A nanobody against a Limosilactobacillus DUF2187 protein

The starting design is a 114-residue nanobody (VHH) that lies across several strands and neighbouring loops of a DUF2187 domain-containing protein from Limosilactobacillus. The structures and binding effects described here, however plausible, are computed predictions and not measurements. Numbering is sequential along each chain, with no antibody scheme.

Target sequence: MADFEIGDIVKGKKFGPLEHEFSGVVEKVYTNSIMVSIQDFDPSDKSGVNELNGRAVIRQKEAKMVKAVPREEKKDDEETAEDAKSSKKS

Starting nanobody: QVQLVETGGGLVQPGGSLRLSCTASGFTFSTRAMTWYRQAPGKQRELVAVILPRESLTNYTDSVRGRFTISRDNTKNMVYLQMNSLKPEDTAVYYCNVVLGNSWGQGTQVTVSS

In silico complex, binder last:
């Protein structure tokens, strides 16, 4: 499950007045959604982006992480366990 | 054509400070989120800080949080990085960019050495 933070780059699907996928930066995180400052979008969606005032509130489960602001991984055990699982333990 | 010019790097002792500047052109600066990245020799370029276009919202990689401050001046199309309490691990070439940008400036070298 992705933990979103301010500054993470995400993609959103077709949303509201936008007919195409867009990319943006997380501006605020809510319990089940994120507010995304729209940064890259299909030119045909320009008026839709203006209607949205450059921001989209999309559901977290419908957002795709593109690049996260690097943050310290909690618990080396979690990272180590995932590496062990992917590196042939079983 | 996006153009980015980084300045302000130099040689500094551990514990010292530097202020980097980035002049941006070729796009509408006031609506874009901006980033600082750094790249040490033999390593991948890593994100250091991001600043959103509204409400001065920022975030930082954990290794610089509390020591570095990103800021912007939309009237001058500039982004800044104030770097305090510098450590040898901060030695790198520093680059600014627009988020998702694929055009890079030459960067500015920061060297932290005793």
């Amino acid at each position: 499950m992705a933990d979103f933070e301010i500054g993470d780059i995400v993609k959103g699907k077709k949303f509201g007045p936008l007919e195409h996928e867009f990319s943006g930066v997380v501006e605020k995180v809510y319990t089940n959604s994120i507010m995304v400052s729209i940064q890259d979008f299909d030119p045909s969606d320009k008026s839709g982006v203006n209607e949205l005032n450059g921001r989209a509130v999309i559901r977290q489960k419908e957002a795709k992480m593109v690049k996260a602001v690097p943050r310290e991984e909690k618990k080396d055990d979690e990272e180590t366990a995932e590496d062990a699982k992917s590196s042939k333990k079983s | 054509q996006v153009q980015l010019v980084e300045t302000g790097g130099g040689l500094v002792q551990p514990g010292g400070s530097l202020r980097l500047s980035c002049t941006a052109s070729g796009f509408t600066f006031s609506t874009r989120a901006m980033t600082w990245y750094r790249q040490a020799p033999g390593k991948q370029r890593e994100l250091v800080a991001v600043i959103l276009p509204r409400e001065s919202l920022t975030n930082y990689t954990d290794s610089v949080r509390g020591r570095f401050t990103i800021s912007r001046d939309n009237t001058k199309n500039m982004v800044y990085l104030q770097m305090n309490s510098l450590k040898p691990e901060d030695t790198a070439v520093y680059y600014c960019n627009v988020v998702l940008g694929n055009s890079w400036g030459q960067g500015t070298q920061v060297t932290v050495s005793s």

In CDR1, binder Thr31, Arg32 and Ala33 hydrogen-bond to target Gln39. Binder Ala33, Leu52, Val99 and Leu100 cover a hydrophobic patch formed by target Ile9 and Val25. From CDR2, Val50 rests on target Gly7, Leu52 and Leu57 meet target Glu27, Arg54 lies against target Arg55, and Asn59 hydrogen-bonds to target Glu5 and Ile6. Binder framework residues Leu47, Thr61 and Asp62 line the target loop from Val69 to Glu72. Each variant is built on the running best and compared with it.

T31S removes a methyl group from a CDR1 threonine whose backbone hydrogen-bonds to target Gln39. The variant is thought to leave this binder better able to bind the target, and it becomes the running best. Ser31 keeps the same hydrogen bond, so the contacts do not explain the gain.

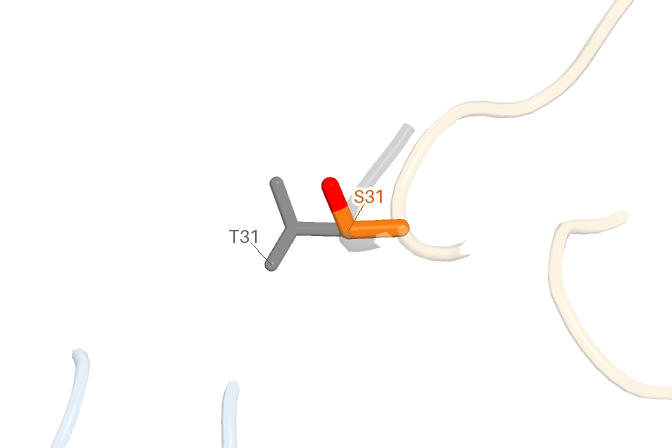
T31S, with the old side chain in gray and the new one in orange; target residues, blue in these close-ups, are too distant to be drawn here. Only one of the repeated predictions is pictured each time, with dashes for its possible hydrogen bonds; a bond that most other predictions lack is treated as absent in the text.

R54E+L57K+N59T alters CDR2, where Arg54 lies against target Arg55, Leu57 touches target Glu27, and Asn59 bonds to target Glu5 and the Ile6 backbone while touching Val69. Predicted binding after these substitutions is greatly reduced. The model finds no reliable placement for the nanobody. The shorter threonine may be unable to reproduce the asparagine's hydrogen bonds, but the three effects cannot be separated.

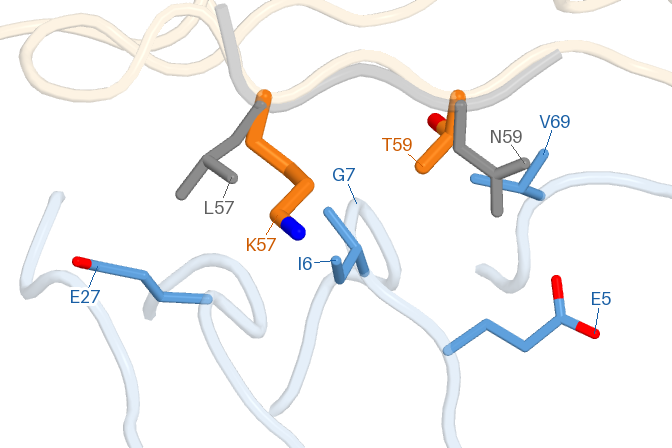
N59T and L57K, laid onto the earlier pose, with target Glu5, Ile6, Gly7, Glu27 and Val69.

S31G removes the side chain of binder Ser31, which reaches target Gln39 through its backbone. With S31G, the computed affinity stays about where it was, and serine is retained. Glycine makes the same bond, as expected of a main-chain interaction. Elsewhere, binder Leu57 picks up target Ile6, and binder Arg54 is no longer close to the charge of target Arg55.

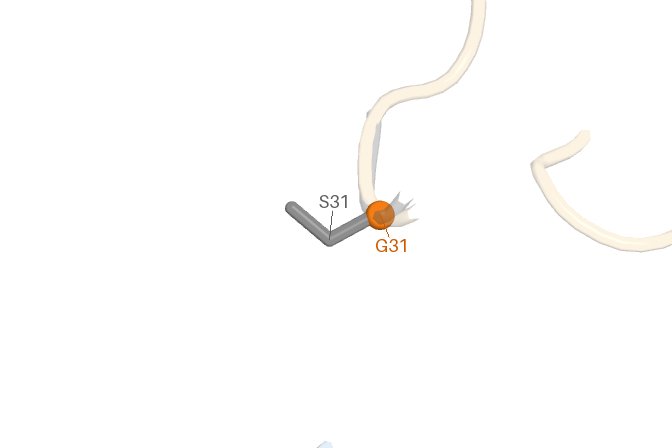
S31G, with no target residue near enough to be drawn.

L57M replaces the CDR2 leucine beside target Glu27 with a flexible, unbranched side chain. The variant is thought to leave the binder about as able to bind as before, and it is not carried forward. Met57 touches the same glutamate, suggesting that either nonpolar side chain can lie along it.

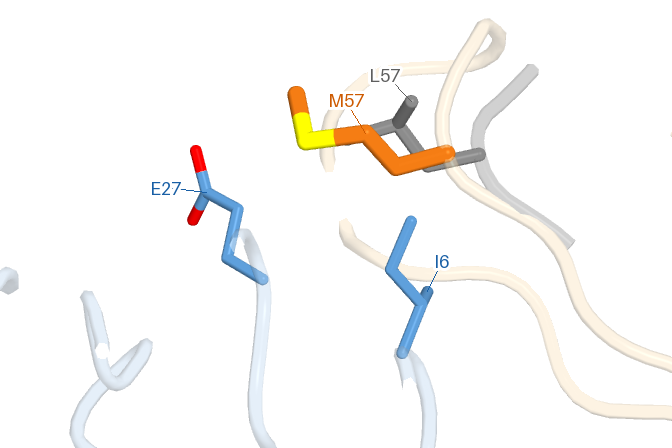
L57M with target Ile6 and Glu27.

P53Y+R54E+N59I changes binder Pro53, which grazes target Ser37 and Gln39, along with Arg54, next to target Arg55, and Asn59, the partner of target Glu5 and Ile6. Binding is predicted to be much reduced, and no dependable complex emerges. Isoleucine has no side-chain hydrogen-bonding groups, and losing proline could loosen CDR2, although neither explanation is tested alone.

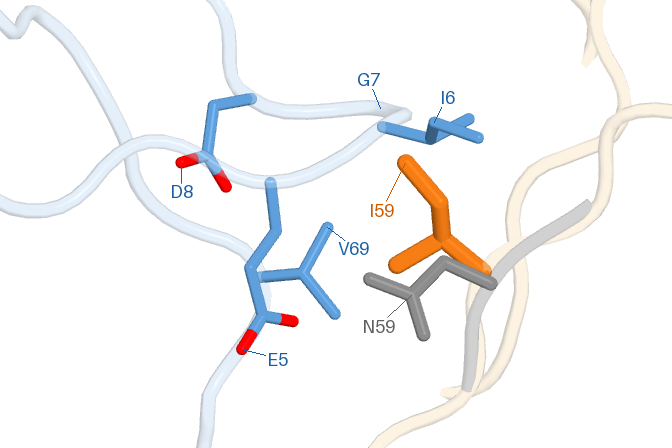
N59I, laid onto the earlier pose, with target Glu5, Ile6, Gly7, Asp8 and Val69.

L52V shortens the CDR2 leucine that rests against target Val25 and Glu27. The modelled affinity falls sharply, so leucine stays. Val52 still touches both residues, while binder Leu57 trades target Glu27 for Ile6. These small changes hardly account for so large a loss, but the shorter, beta-branched valine may fill the space less snugly.

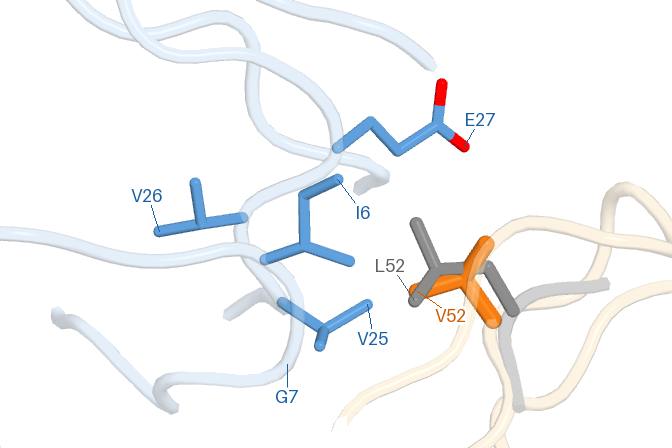
L52V with target Ile6, Gly7, Val25, Val26 and Glu27.

R32L+L57K+N59F replaces binder Arg32, hydrogen-bonded to target Gln39, Leu57, beside target Glu27, and Asn59, bonded to target Glu5 and Ile6. The variant is thought to leave the binder far less able to bind. Its position on the target is uncertain. Putting nonpolar side chains at both 32 and 59 may remove polar anchors from separate parts of the site.

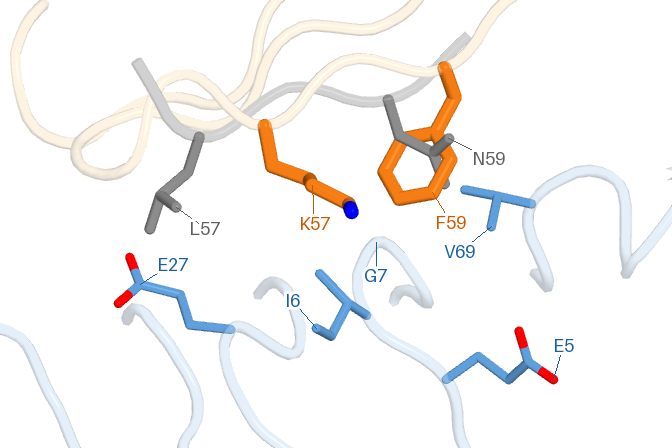
N59F and L57K with target Glu5, Ile6, Gly7, Glu27 and Val69.

R54Y puts a neutral aromatic ring in place of the CDR2 arginine that lies against target Arg55, positive charge beside positive charge. Predicted binding after R54Y is reduced, and arginine is kept. Tyr54 touches target Ser37 and Arg55, so relieving the apparent repulsion is not enough. Arginines can stack despite their charge, and the original pairing may be useful.

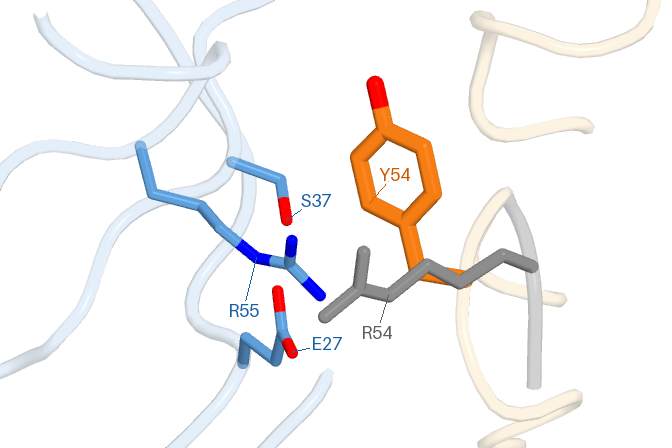
R54Y with target Glu27, Ser37 and Arg55.

S31D+R32G+V50W changes the two CDR1 residues Ser31 and Arg32, both bonded to target Gln39, and CDR2 Val50, which sits over target Gly7. The expected affinity drops steeply, with no trustworthy binding arrangement. Tryptophan may be too bulky where valine already lies close to the target's main chain, though the CDR1 substitutions could equally be responsible.

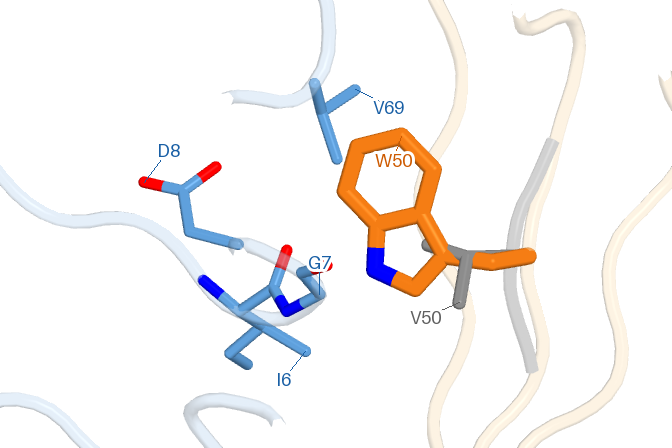
V50W, laid onto the earlier pose, with target Ile6, Gly7, Asp8 and Val69.

L52F enlarges the binder leucine that meets target Val25 and Glu27. This variant is thought to leave the binder much less able to bind, and it is set aside. Phe52 additionally reaches target Val26 and Ser37, but the nanobody shifts. Binder Ser31 and Arg32 lose their bonds to target Gln39, and binder Ala33 leaves target Val25. The ring seems to make room at CDR1's expense. Together with L52V, this suggests a space closely matched to leucine.

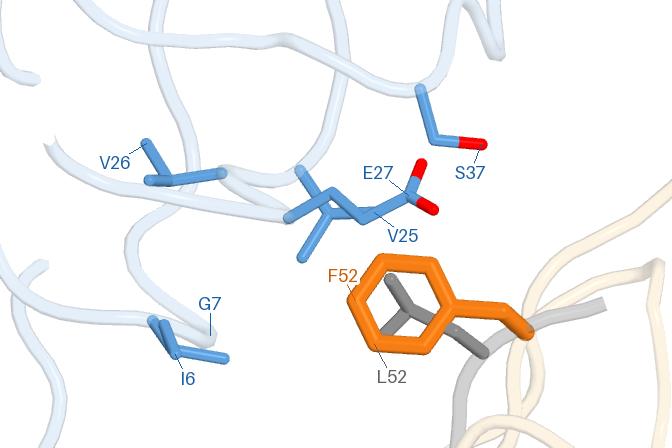
L52F with target Ile6, Gly7, Val25, Val26, Glu27 and Ser37.

A33V adds two methyl groups to the CDR1 alanine that touches target Val25 and bonds through its backbone to target Gln39. Predicted binding is improved, and this variant becomes the running best. Val33 keeps both interactions and also presses against Gln39, as binder Val99 now does. The added bulk probably fills spare room at the edge of the hydrophobic patch.

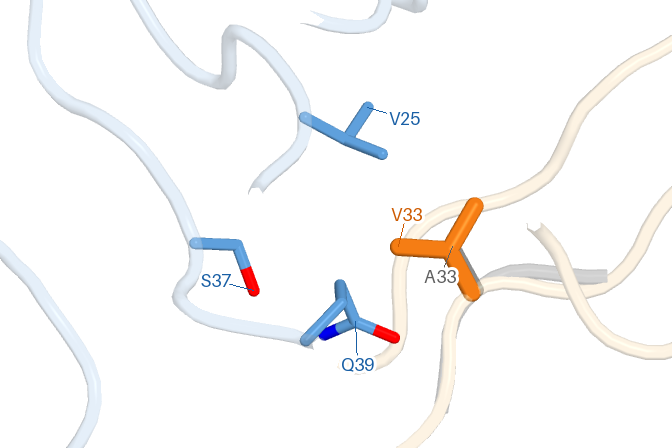
A33V with target Val25, Ser37 and Gln39.

R32Y+N59E+V99K replaces binder Arg32, bonded to target Gln39, Asn59, bonded to target Glu5 and Ile6, and CDR3 Val99, which contacts target Ile9, Val25 and Gln39. The computed affinity falls a long way, and the nanobody cannot be placed with confidence. Glutamate would face the like charge of target Glu5, while lysine would bring a charge onto the hydrophobic patch. Either could contribute, as could the loss of Arg32.

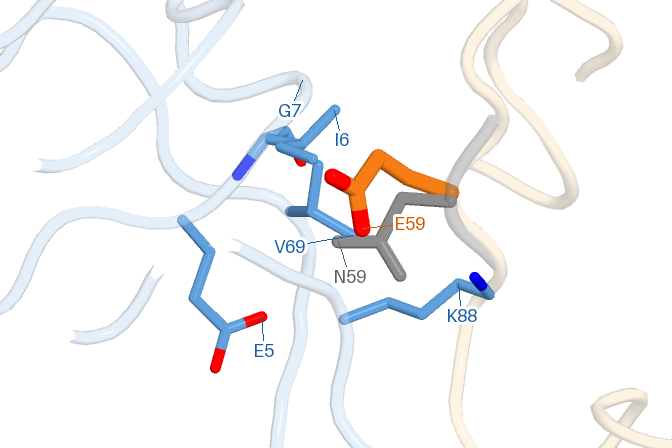
N59E, laid onto the earlier pose, with target Glu5, Ile6, Gly7, Val69 and Lys88.

V33H+N59W+L100Q changes binder Val33, against target Val25 and Gln39, Asn59, against target Glu5, Ile6 and Val69, and CDR3 Leu100, against target Ile9. The variant is thought to leave the binder far less able to bind. No convincing docked structure results. Histidine and glutamine make the hydrophobic contact surface more polar, and tryptophan may crowd the asparagine's site, but their separate costs are unknown.

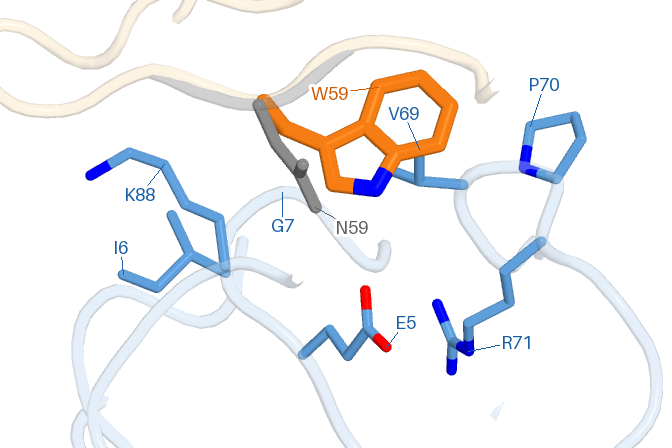
N59W, laid onto the earlier pose, with target Glu5, Ile6, Gly7, Val69, Pro70, Arg71 and Lys88.

V33A+R54D+L57K takes binder Val33, against target Val25 and Gln39, back to alanine and replaces Leu57, beside target Glu27. It also reverses the charge of Arg54, which in the running best adjoins target Arg55 and bonds to the backbone of target Asn53. Predicted binding is reduced. Lys57 forms a salt bridge with Glu27 and touches target Ile6, but Asp54 sits near that same negative glutamate, and binder residues 33 and 99 no longer press against Gln39. These costs plausibly outweigh any benefit from the salt bridge.

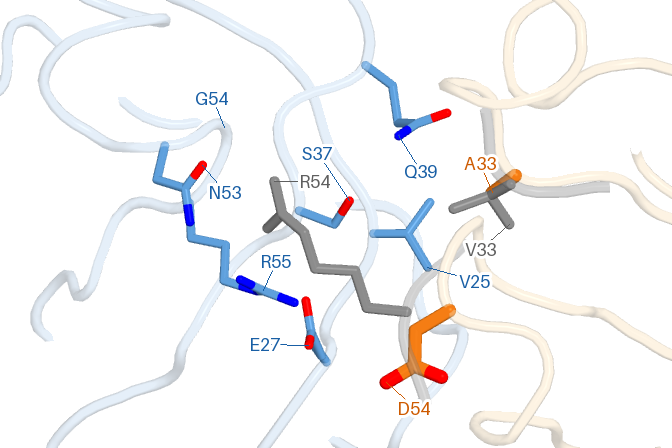
V33A and R54D with target Val25, Glu27, Ser37, Gln39, Asn53, Gly54 and Arg55.

R54E alone reverses the charge of the binder arginine that contacts target Arg55 and the Asn53 backbone. With R54E, the modelled affinity falls, and the running best is unchanged. Glu54 only brushes Arg55, forming no salt bridge, and the bond to Asn53 is gone. The opposite charge apparently does not make up for the arginine's lost contacts.

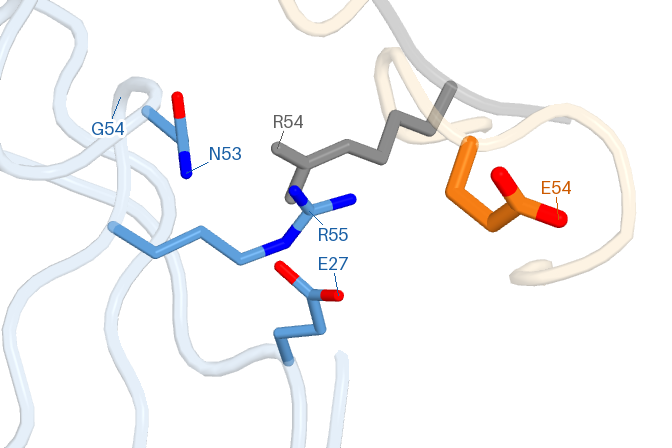
R54E with target Glu27, Asn53, Gly54 and Arg55.

L52F+L57E+T58E changes binder Leu52, against target Val25 and Glu27, Leu57, against Glu27, and Thr58, which grazes target Ile6. The variant is thought to leave the binder much less able to bind. Phe52 spreads onto target Ile6, Val26 and Ser37, Glu57 only skims target Glu27 and Lys28, and Glu58 finds no lasting partner. The nanobody shifts, and binder Asn59 leans onto Ile6 but loses its bond to target Glu5. Binder Val50 leaves target Gly7, and binder Asp62 loses its bond to the target Glu72 backbone. The shift resembles the effect of L52F alone, and added negative charge near Glu27 may compound it.

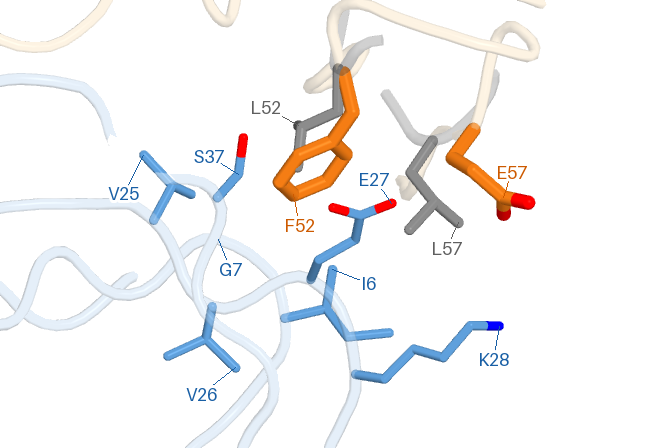
L52F and L57E with target Ile6, Gly7, Val25, Val26, Glu27, Lys28 and Ser37.

R54E+L57K+L100F replaces binder Arg54, in contact with target Asn53 and Arg55, Leu57, beside target Glu27, and Leu100, against target Ile9. Predicted binding is improved, and all three substitutions enter the running best. Phe100 keeps Ile9 and extends over target Ser23, Gln39 and Asp40. Lys57 lies along target Ile6 and Glu27, without a salt bridge, while Glu54 has only glancing contact with Glu27. Since R54E alone is unfavorable, the gain probably comes from the broader aromatic contact, the lysine near an acidic residue, or both. Neither is tested alone.

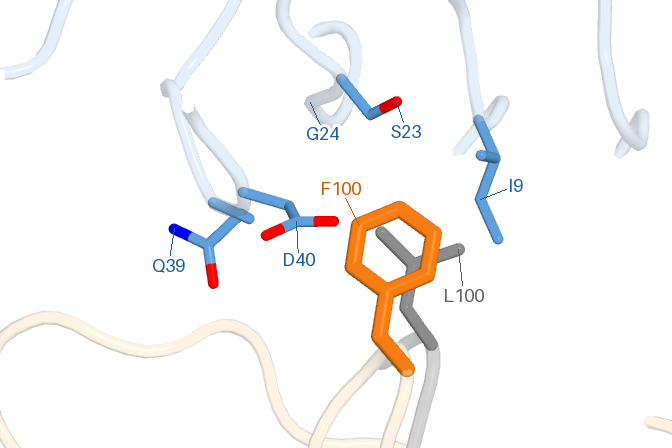
L100F with target Ile9, Ser23, Gly24, Gln39 and Asp40.

The best design overall is therefore T31S+A33V+R54E+L57K+L100F. It is predicted to bind far better than the starting design, with a confidently modelled interface.

Final nanobody: QVQLVETGGGLVQPGGSLRLSCTASGFTFSSRVMTWYRQAPGKQRELVAVILPEESKTNYTDSVRGRFTISRDNTKNMVYLQMNSLKPEDTAVYYCNVVFGNSWGQGTQVTVSS

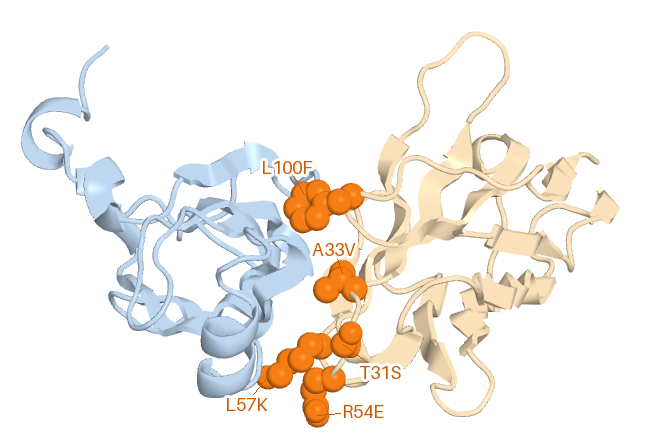
The whole final complex, with the target pale blue, the binder pale orange and side chains that differ from the start as orange spheres.

Against this target, the predictions favor closely fitted hydrophobic side chains over its Ile9 and Val25: valine at binder position 33, leucine at 52, and Val99 and Phe100 in CDR3. Polar contacts flank these, with CDR1 bonding to target Gln39 and binder Asn59 to target Glu5 and Ile6. Serine or glycine suits binder position 31. Binder Arg32, Val50 and Asn59 appear worth keeping, although they are only ever replaced alongside other residues, and the framework contacts with the target's Val69 to Glu72 loop persist. Binder position 57 accepts leucine, methionine or, in the final combination, lysine beside target Glu27.

The predictions argue against shrinking or enlarging binder Leu52 and, less certainly, against polar residues over the hydrophobic patch or bulky ones over target Gly7. They also give no support to replacing binder Arg54 merely because it neighbours target Arg55, since both single substitutions there lower predicted binding.